Designing a minibinder against XkdM

The binder covers a surface formed by a helix, neighboring strands and loops on the phage-like element PBSX protein XkdM from Desulfosporosinus.

Target sequence: MANTLTVNGTALPEPQKITNNLYMIGDSKRNAAGTMNLQYIANKRKYNIQWGTMSASQLTTVISQLKSSTPQFSLTVLDPGLAGGSYTGTFYAGDLAYDDVKIDSFGNVVFNNIKIDLIEC

Starting binder sequence: SDEMEKLLDEMSDILDKIIRELGGFISDKQIKQATRALDAMRDAASRARESGSPEAIAKVIESMKALIVILRDLYDDAQRKKEEEEESS

In silico complex, binder last:
Amino acid sequence: MANTLTVNGTALPEPQKITNNLYMIGDSKRNAAGTMNLQYIANKRKYNIQWGTMSASQLTTVISQLKSSTPQFSLTVLDPGLAGGSYTGTFYAGDLAYDDVKIDSFGNVVFNNIKIDLIEC
Amino acid sequence: SDEMEKLLDEMSDILDKIIRELGGFISDKQIKQATRALDAMRDAASRARESGSPEAIAKVIESMKALIVILRDLYDDAQRKKEEEEESS
Repeated sequence: MANTLTVNGTALPEPQKITNNLYMIGDSKRNAAGTMNLQYIANKRKYNIQWGTMSASQLTTVISQLKSSTPQFSLTVLDPGLAGGSYTGTFYAGDLAYDDVKIDSFGNVVFNNIKIDLIEC
Repeated sequence: SDEMEKLLDEMSDILDKIIRELGGFISDKQIKQATRALDAMRDAASRARESGSPEAIAKVIESMKALIVILRDLYDDAQRKKEEEEESS
């Protein structure tokens, strides 16, 4: 079974949802004739990751993988829209977001609707 | 004194620093979420103390340590935004 997200060779918990945002880094200006001139630099990716619910220990593990003192990491994402089925690149993590922290009936702390962006360098 | 109280104090201190020093660089929603998480942890600590169960106490301590990691990450993110604004001025 292949893991959807792998950071520095180690799997993250399986996400509930991933959104892929591919965007072009470039410079565009109109010349005196009104024609758009585009200078292409690179295509870059941003993955919006959502996990439904995480335990405290799962979330601590995710943070330690994504927000260490070396902020950049190697990310491999399974992406069936690509010819090779996956994409690997150098990424950093954006801000952590969650909707709620609750104590369930068993005394476990759970974090709901965990979101983070992984942004290509 | 006891480890749960020390961890609650640490969580409270981190959140107070965020609000006091970095309030312009985090949203009101983030502040409310962090405040509710700390309140939930205080409630869990009270219930674990009343139970006297070593297992319940250990679970709460583990969760407090995780919340401290999350609060420190929030602090670091807000600090980074503050430094970025200062560099662009």

The target's helix presents A56, L59, T60 and I63, and its strands present V101, I103, V109 and F111. Beside these mostly nonpolar side chains lie loop residues K67, D95, L96 and Y98. The 89-residue binder meets this surface with helices 2 and 3. All structures and outcomes here are model predictions, and none has been checked by experiment. Each round makes replacements in the binder and compares the result with the running best.

Q: Binder I19, in helix 1, has no lasting contact with the target. What does I19T do?

A: The variant is expected to be a much stronger binder and becomes the running best. T19 makes no lasting contact either, although binder I70 now rests against target A56. The contacts do not explain so large a gain.

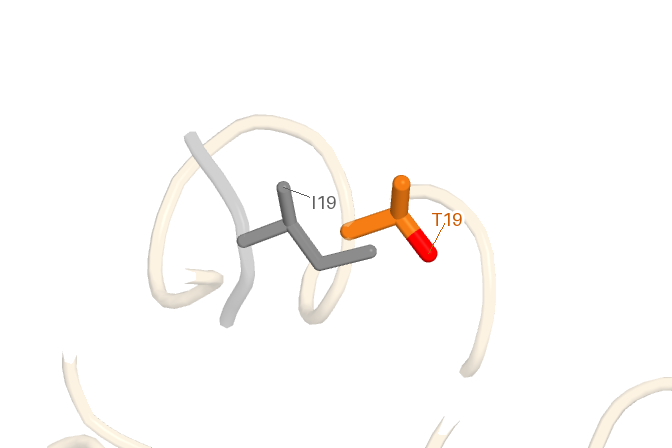
I19T, with no target residue near enough to draw; close-ups show the old side chain in gray, the new in orange and target residues in blue. Only one of the repeated predictions is pictured each time, with dashes for its possible hydrogen bonds; the description keeps to bonds found in a majority of the models.

Q: D77, in helix 3, forms a salt bridge with target K67, hydrogen-bonds to the L96 backbone and lies against the like-charged D95. How does D77Q fare?

A: Predicted binding is much stronger, and the replacement is carried forward. Q77 gives up the salt bridge but keeps the D95 contact and the L96 bond, so relief of charge repulsion is a likely reason. The pose also shifts: binder Q33 and A34 gain hydrogen bonds to target Y98, and binder M41 moves from target I103 to V109.

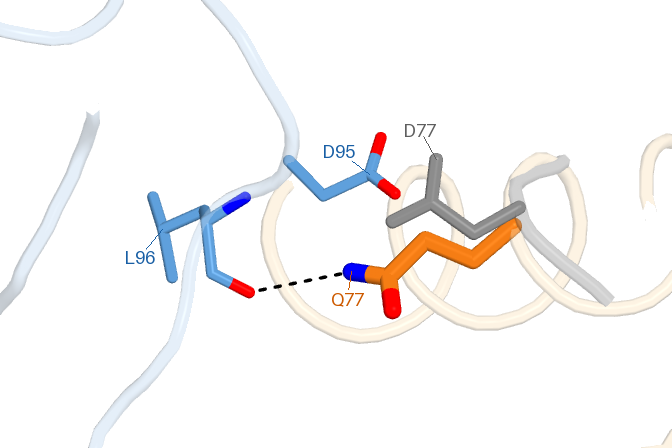
D77Q with target D95 and L96, the two designs superimposed.

Q: What about E5Y, at a helix 1 position with no regular target contact?

A: It is predicted to be tolerated, with no real change, and is not kept. Y5 also stays clear of the target, presumably leaving its ring nothing to contribute.

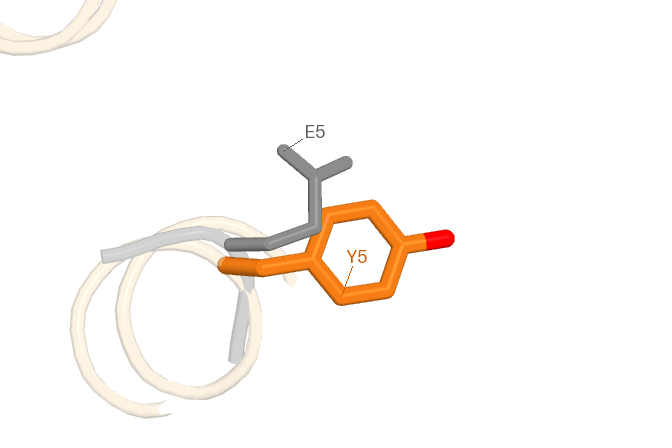
E5Y, with no target residue near enough to draw.

Q: In the running best, K81 of helix 3 has no persistent contact. What follows from K81R?

A: Predicted binding is about the same, so K81 stays. R81 only grazes target D95, apparently too little for the opposite charges to help.

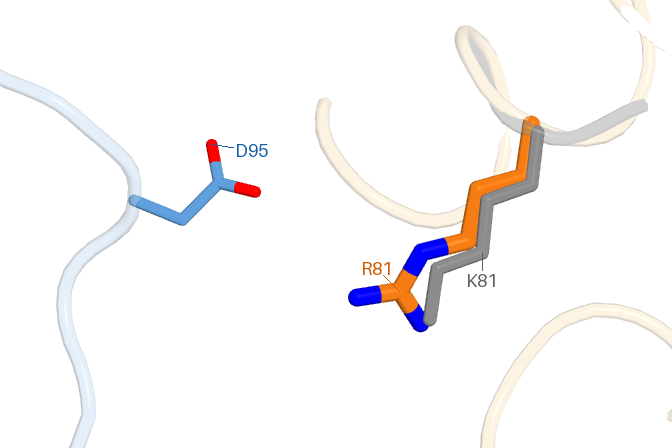
K81R with target D95.

Q: A40, in helix 2, brushes target V101 and I103. In helix 3, K59 brushes target N108 and V69 sits against I63. What does A40S/K59H/V69R do?

A: The combination is predicted to be advantageous and becomes the running best. S40 hydrogen-bonds to the target's V101 backbone, H59 lies against N108 and bonds to the V109 backbone, and R69 spans T60 and I63. Binder E62 loses its contact with target S57. Polar groups pairing with exposed strand backbone may account for the gain, but no replacement can be credited individually.

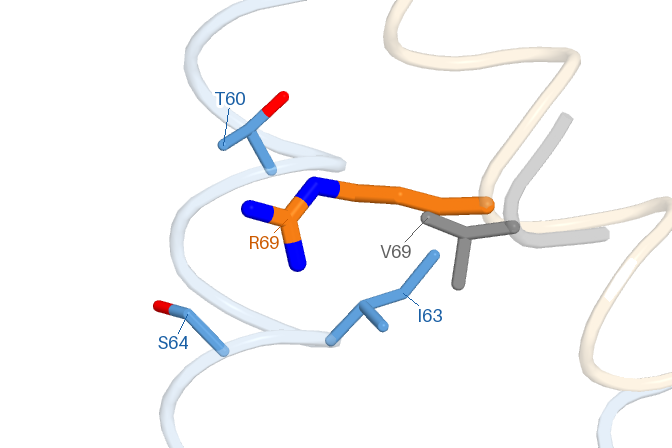
V69R with target T60, I63 and S64.

Q: Q33, in helix 2, rests on target Y98 and hydrogen-bonds to the backbone of Y98 and D99. How does Q33E compare?

A: It is computed to be strongly unfavorable and is discarded. E33 merely skims target D99 and D100, while binder S40 loses its bond to V101 and binder D43 and R47 leave I103. Glutamate lacks the amide's hydrogen-bond donor and brings negative charge near two aspartates, which probably explains the loss.

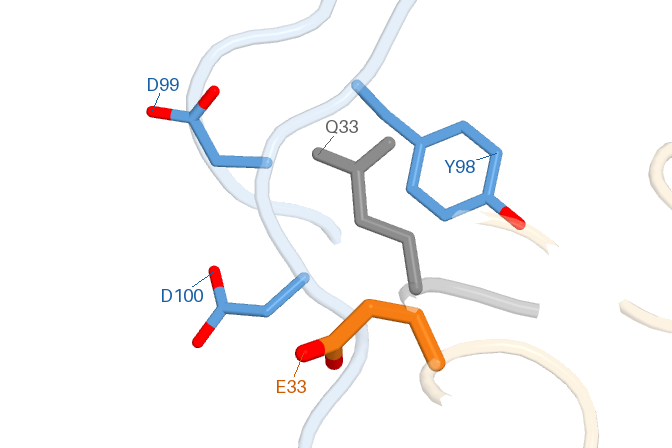
Q33E with target Y98, D99 and D100.

Q: S63, in helix 3, sits against target V109. What happens with S63T?

A: The variant is far less likely to bind, by the model, and S63 stays. No reliable pose emerges, so there are no new contacts to read. The site may be too tight for threonine's extra methyl group.

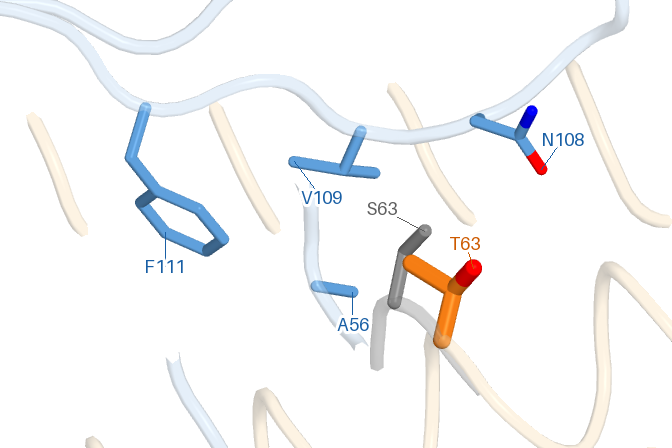
S63T with target A56, N108, V109 and F111.

Q: R47, in helix 2, lies on target I103. In helix 3, E62 touches target A56, and D73 forms a salt bridge with K67 and a hydrogen bond to the L96 backbone. What does R47E/E62P/D73E do?

A: Predicted binding is much weaker, and the set is dropped. E47 leaves the target and P62 hardly reaches A56. E73 keeps the salt bridge and touches L96, but without the hydrogen bond. Binder D43 and H59 lose their contacts too. Proline may distort helix 3, though the three effects cannot be separated.

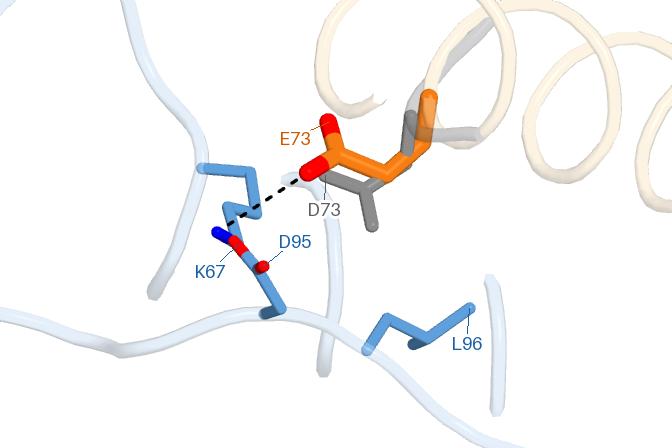
D73E with target K67, D95 and L96.

Q: A34, in helix 2, hydrogen-bonds through its own backbone to target Y98. What is the effect of A34G?

A: The change is computed to be roughly neutral and is not adopted. G34 makes the same bond, which suggests that alanine's methyl group adds little.

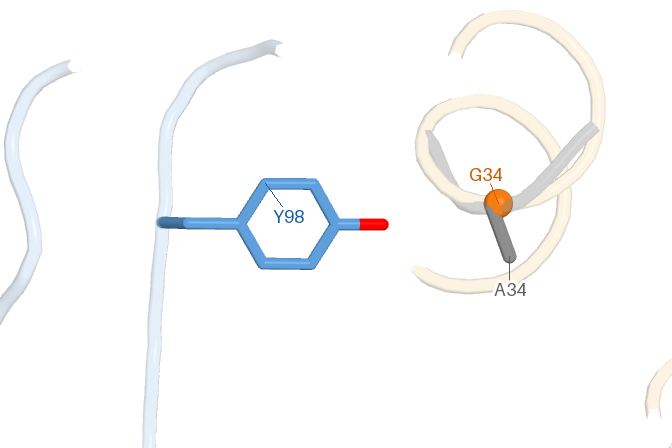
A34G with target Y98.

Q: Along helix 3, E62 touches target A56, D73 engages K67 and L96, and Q77 meets D95 and L96. How does E62L/D73R/Q77W fare?

A: This is expected to be a far weaker binder and is set aside. The model cannot place it with confidence. Arginine would face the positive K67, and tryptophan may crowd the loop, but neither is tested alone.

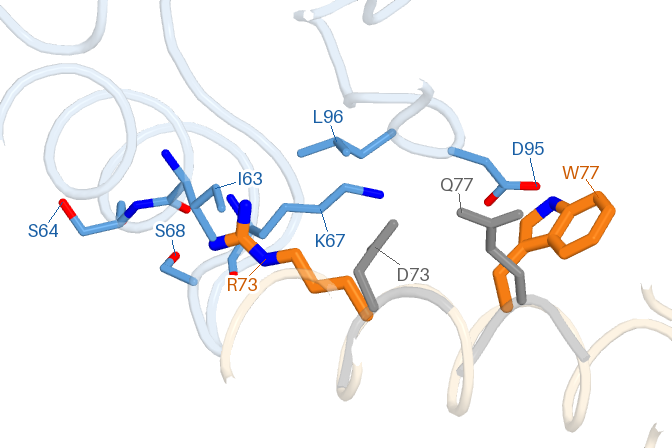
D73R and Q77W with target I63, S64, K67, S68, D95 and L96, the two designs superimposed.

Q: L67, in binder helix 3, lightly touches target V101 and F111. What comes of L67R?

A: It is predicted to be highly damaging, so leucine remains. The variant has no dependable pose. Arginine probably puts a charge into greasy surroundings, and may also upset packing between the binder's helices.

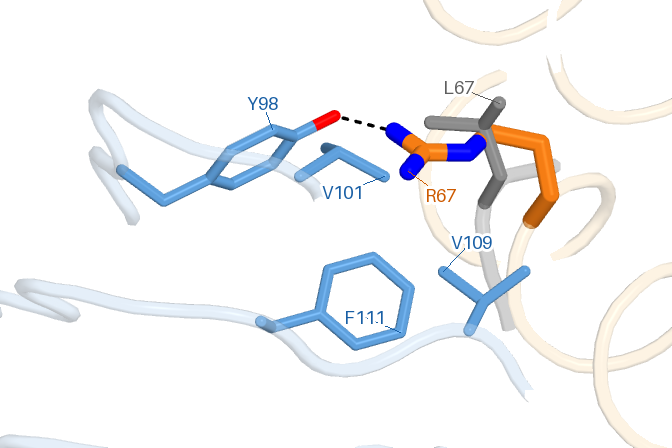
L67R with target Y98, V101, V109 and F111.

Q: Binder Q33 bonds to the target's Y98 and D99 backbone, E62 touches A56, and R69 covers T60 and I63. What does Q33D/E62Q/R69F do?

A: The trio is computed to be very unfavorable and is not kept. D33 only brushes Y98 and D99, Q62 touches A56 and S57, and F69 reaches just I63. Binder A34, R47 and H59 each lose a contact. An acid at 33 is a plausible culprit, given Q33E, but the other replacements may contribute.

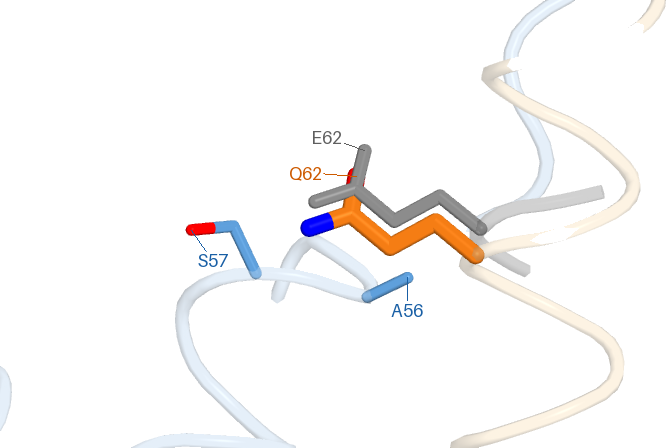
E62Q with target A56 and S57.

Q: How does A34F compare with the alanine in helix 2, whose backbone bonds to target Y98?

A: Predicted binding is far weaker, and A34 stays. F34 nestles against target Y98, V101 and F111, but the pose shifts. Binder Q33 loses its hold on Y98 and S40 its bond to V101, while binder Q30 gains a bond to Y98. Since alanine and glycine both fit, the ring's bulk seems to displace better interactions than it creates.

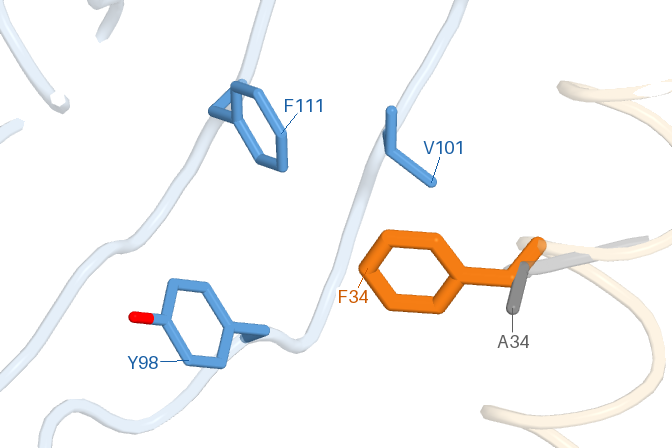
A34F with target Y98, V101 and F111, the two designs superimposed.

Q: D43, in helix 2, rests on target I103. What happens with D43N?

A: It is predicted to be tolerated without benefit, and D43 remains. The similarly shaped N43 keeps the contact, suggesting that charge matters little here.

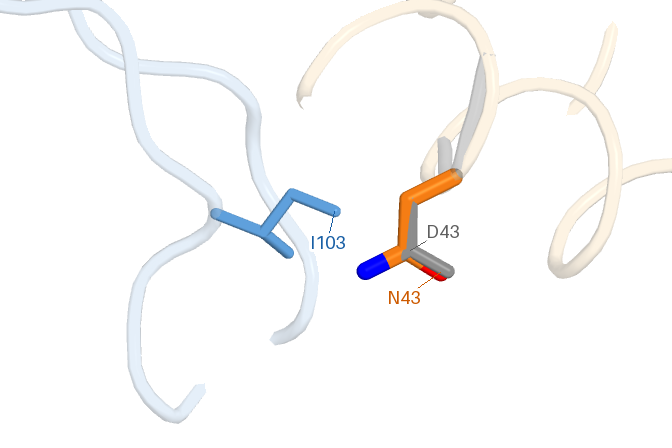
D43N with target I103.

Q: D43, in helix 2, touches target I103. In helix 3, A66 fits against target A56 and F111, and Q77 meets D95 and L96. What does D43M/A66K/Q77N do?

A: The variant is much less likely to bind, by the model, and is dropped. Its placement is uncertain. A long, charged lysine may not fit alanine's snug nonpolar site, although the blame could be shared.

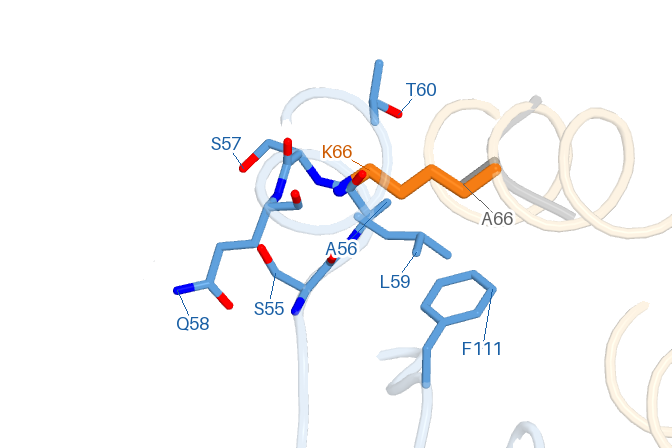
A66K with target S55 through T60 and F111, the two designs superimposed.

Q: Q77, in helix 3, lies against target D95 and bonds to the L96 backbone. How does Q77A fare?

A: It is expected to be a weaker binder, so Q77 stays. A77 still touches D95 but loses the hydrogen bond, and new contacts elsewhere, including a bond from binder R69 to target S64, do not compensate. Together with D77Q, this suggests the site prefers an uncharged side chain able to bond to L96.

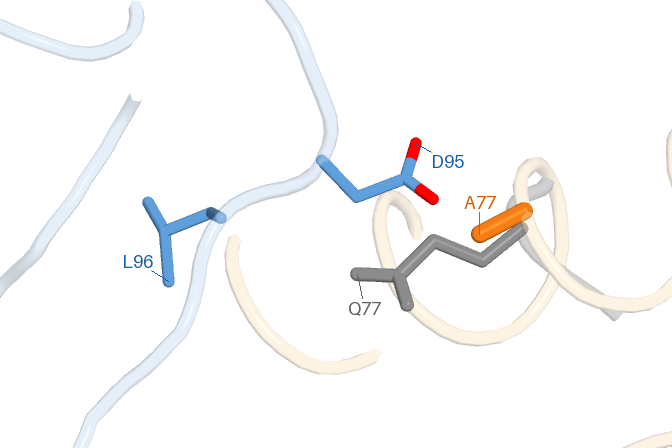
Q77A with target D95 and L96.

The best design overall comes from round 5 and carries I19T/A40S/K59H/V69R/D77Q. It is expected to be a much stronger binder than the start, and its interface is modelled with confidence.

Final binder sequence: SDEMEKLLDEMSDILDKITRELGGFISDKQIKQATRALDSMRDAASRARESGSPEAIAHVIESMKALIRILRDLYDQAQRKKEEEEESS

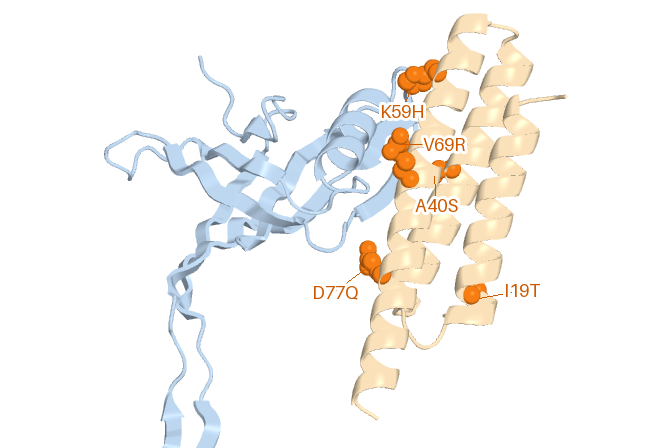
The final complex, with the target in pale blue, the binder in pale orange and side chains that differ from the start as orange spheres.

The predictions favor a binder that covers the target's nonpolar patch and hydrogen-bonds to the backbone around it. Neutral amides suit binder positions 33, beside target Y98 and D99, and 77, beside D95 and L96. S40 and H59 add bonds to target V101 and V109, though they were introduced only as a set with R69. Binder D73 and R80 supply opposite charges for target K67 and D95.

On the patch itself, the favored design keeps binder residues 34, 37, 63 and 66 small, with hydrophobic M41 on target V109 and I70 against L59, L96, Y98 and F111. Threonine is preferred over isoleucine at binder position 19, for reasons the contacts leave open. The predictions argue against acids at 33 or 77, extra bulk at 34 or 63, and arginine at 67. Proline at 62, lysine at 66 and arginine at 73 are also suspect, but appear only alongside other replacements.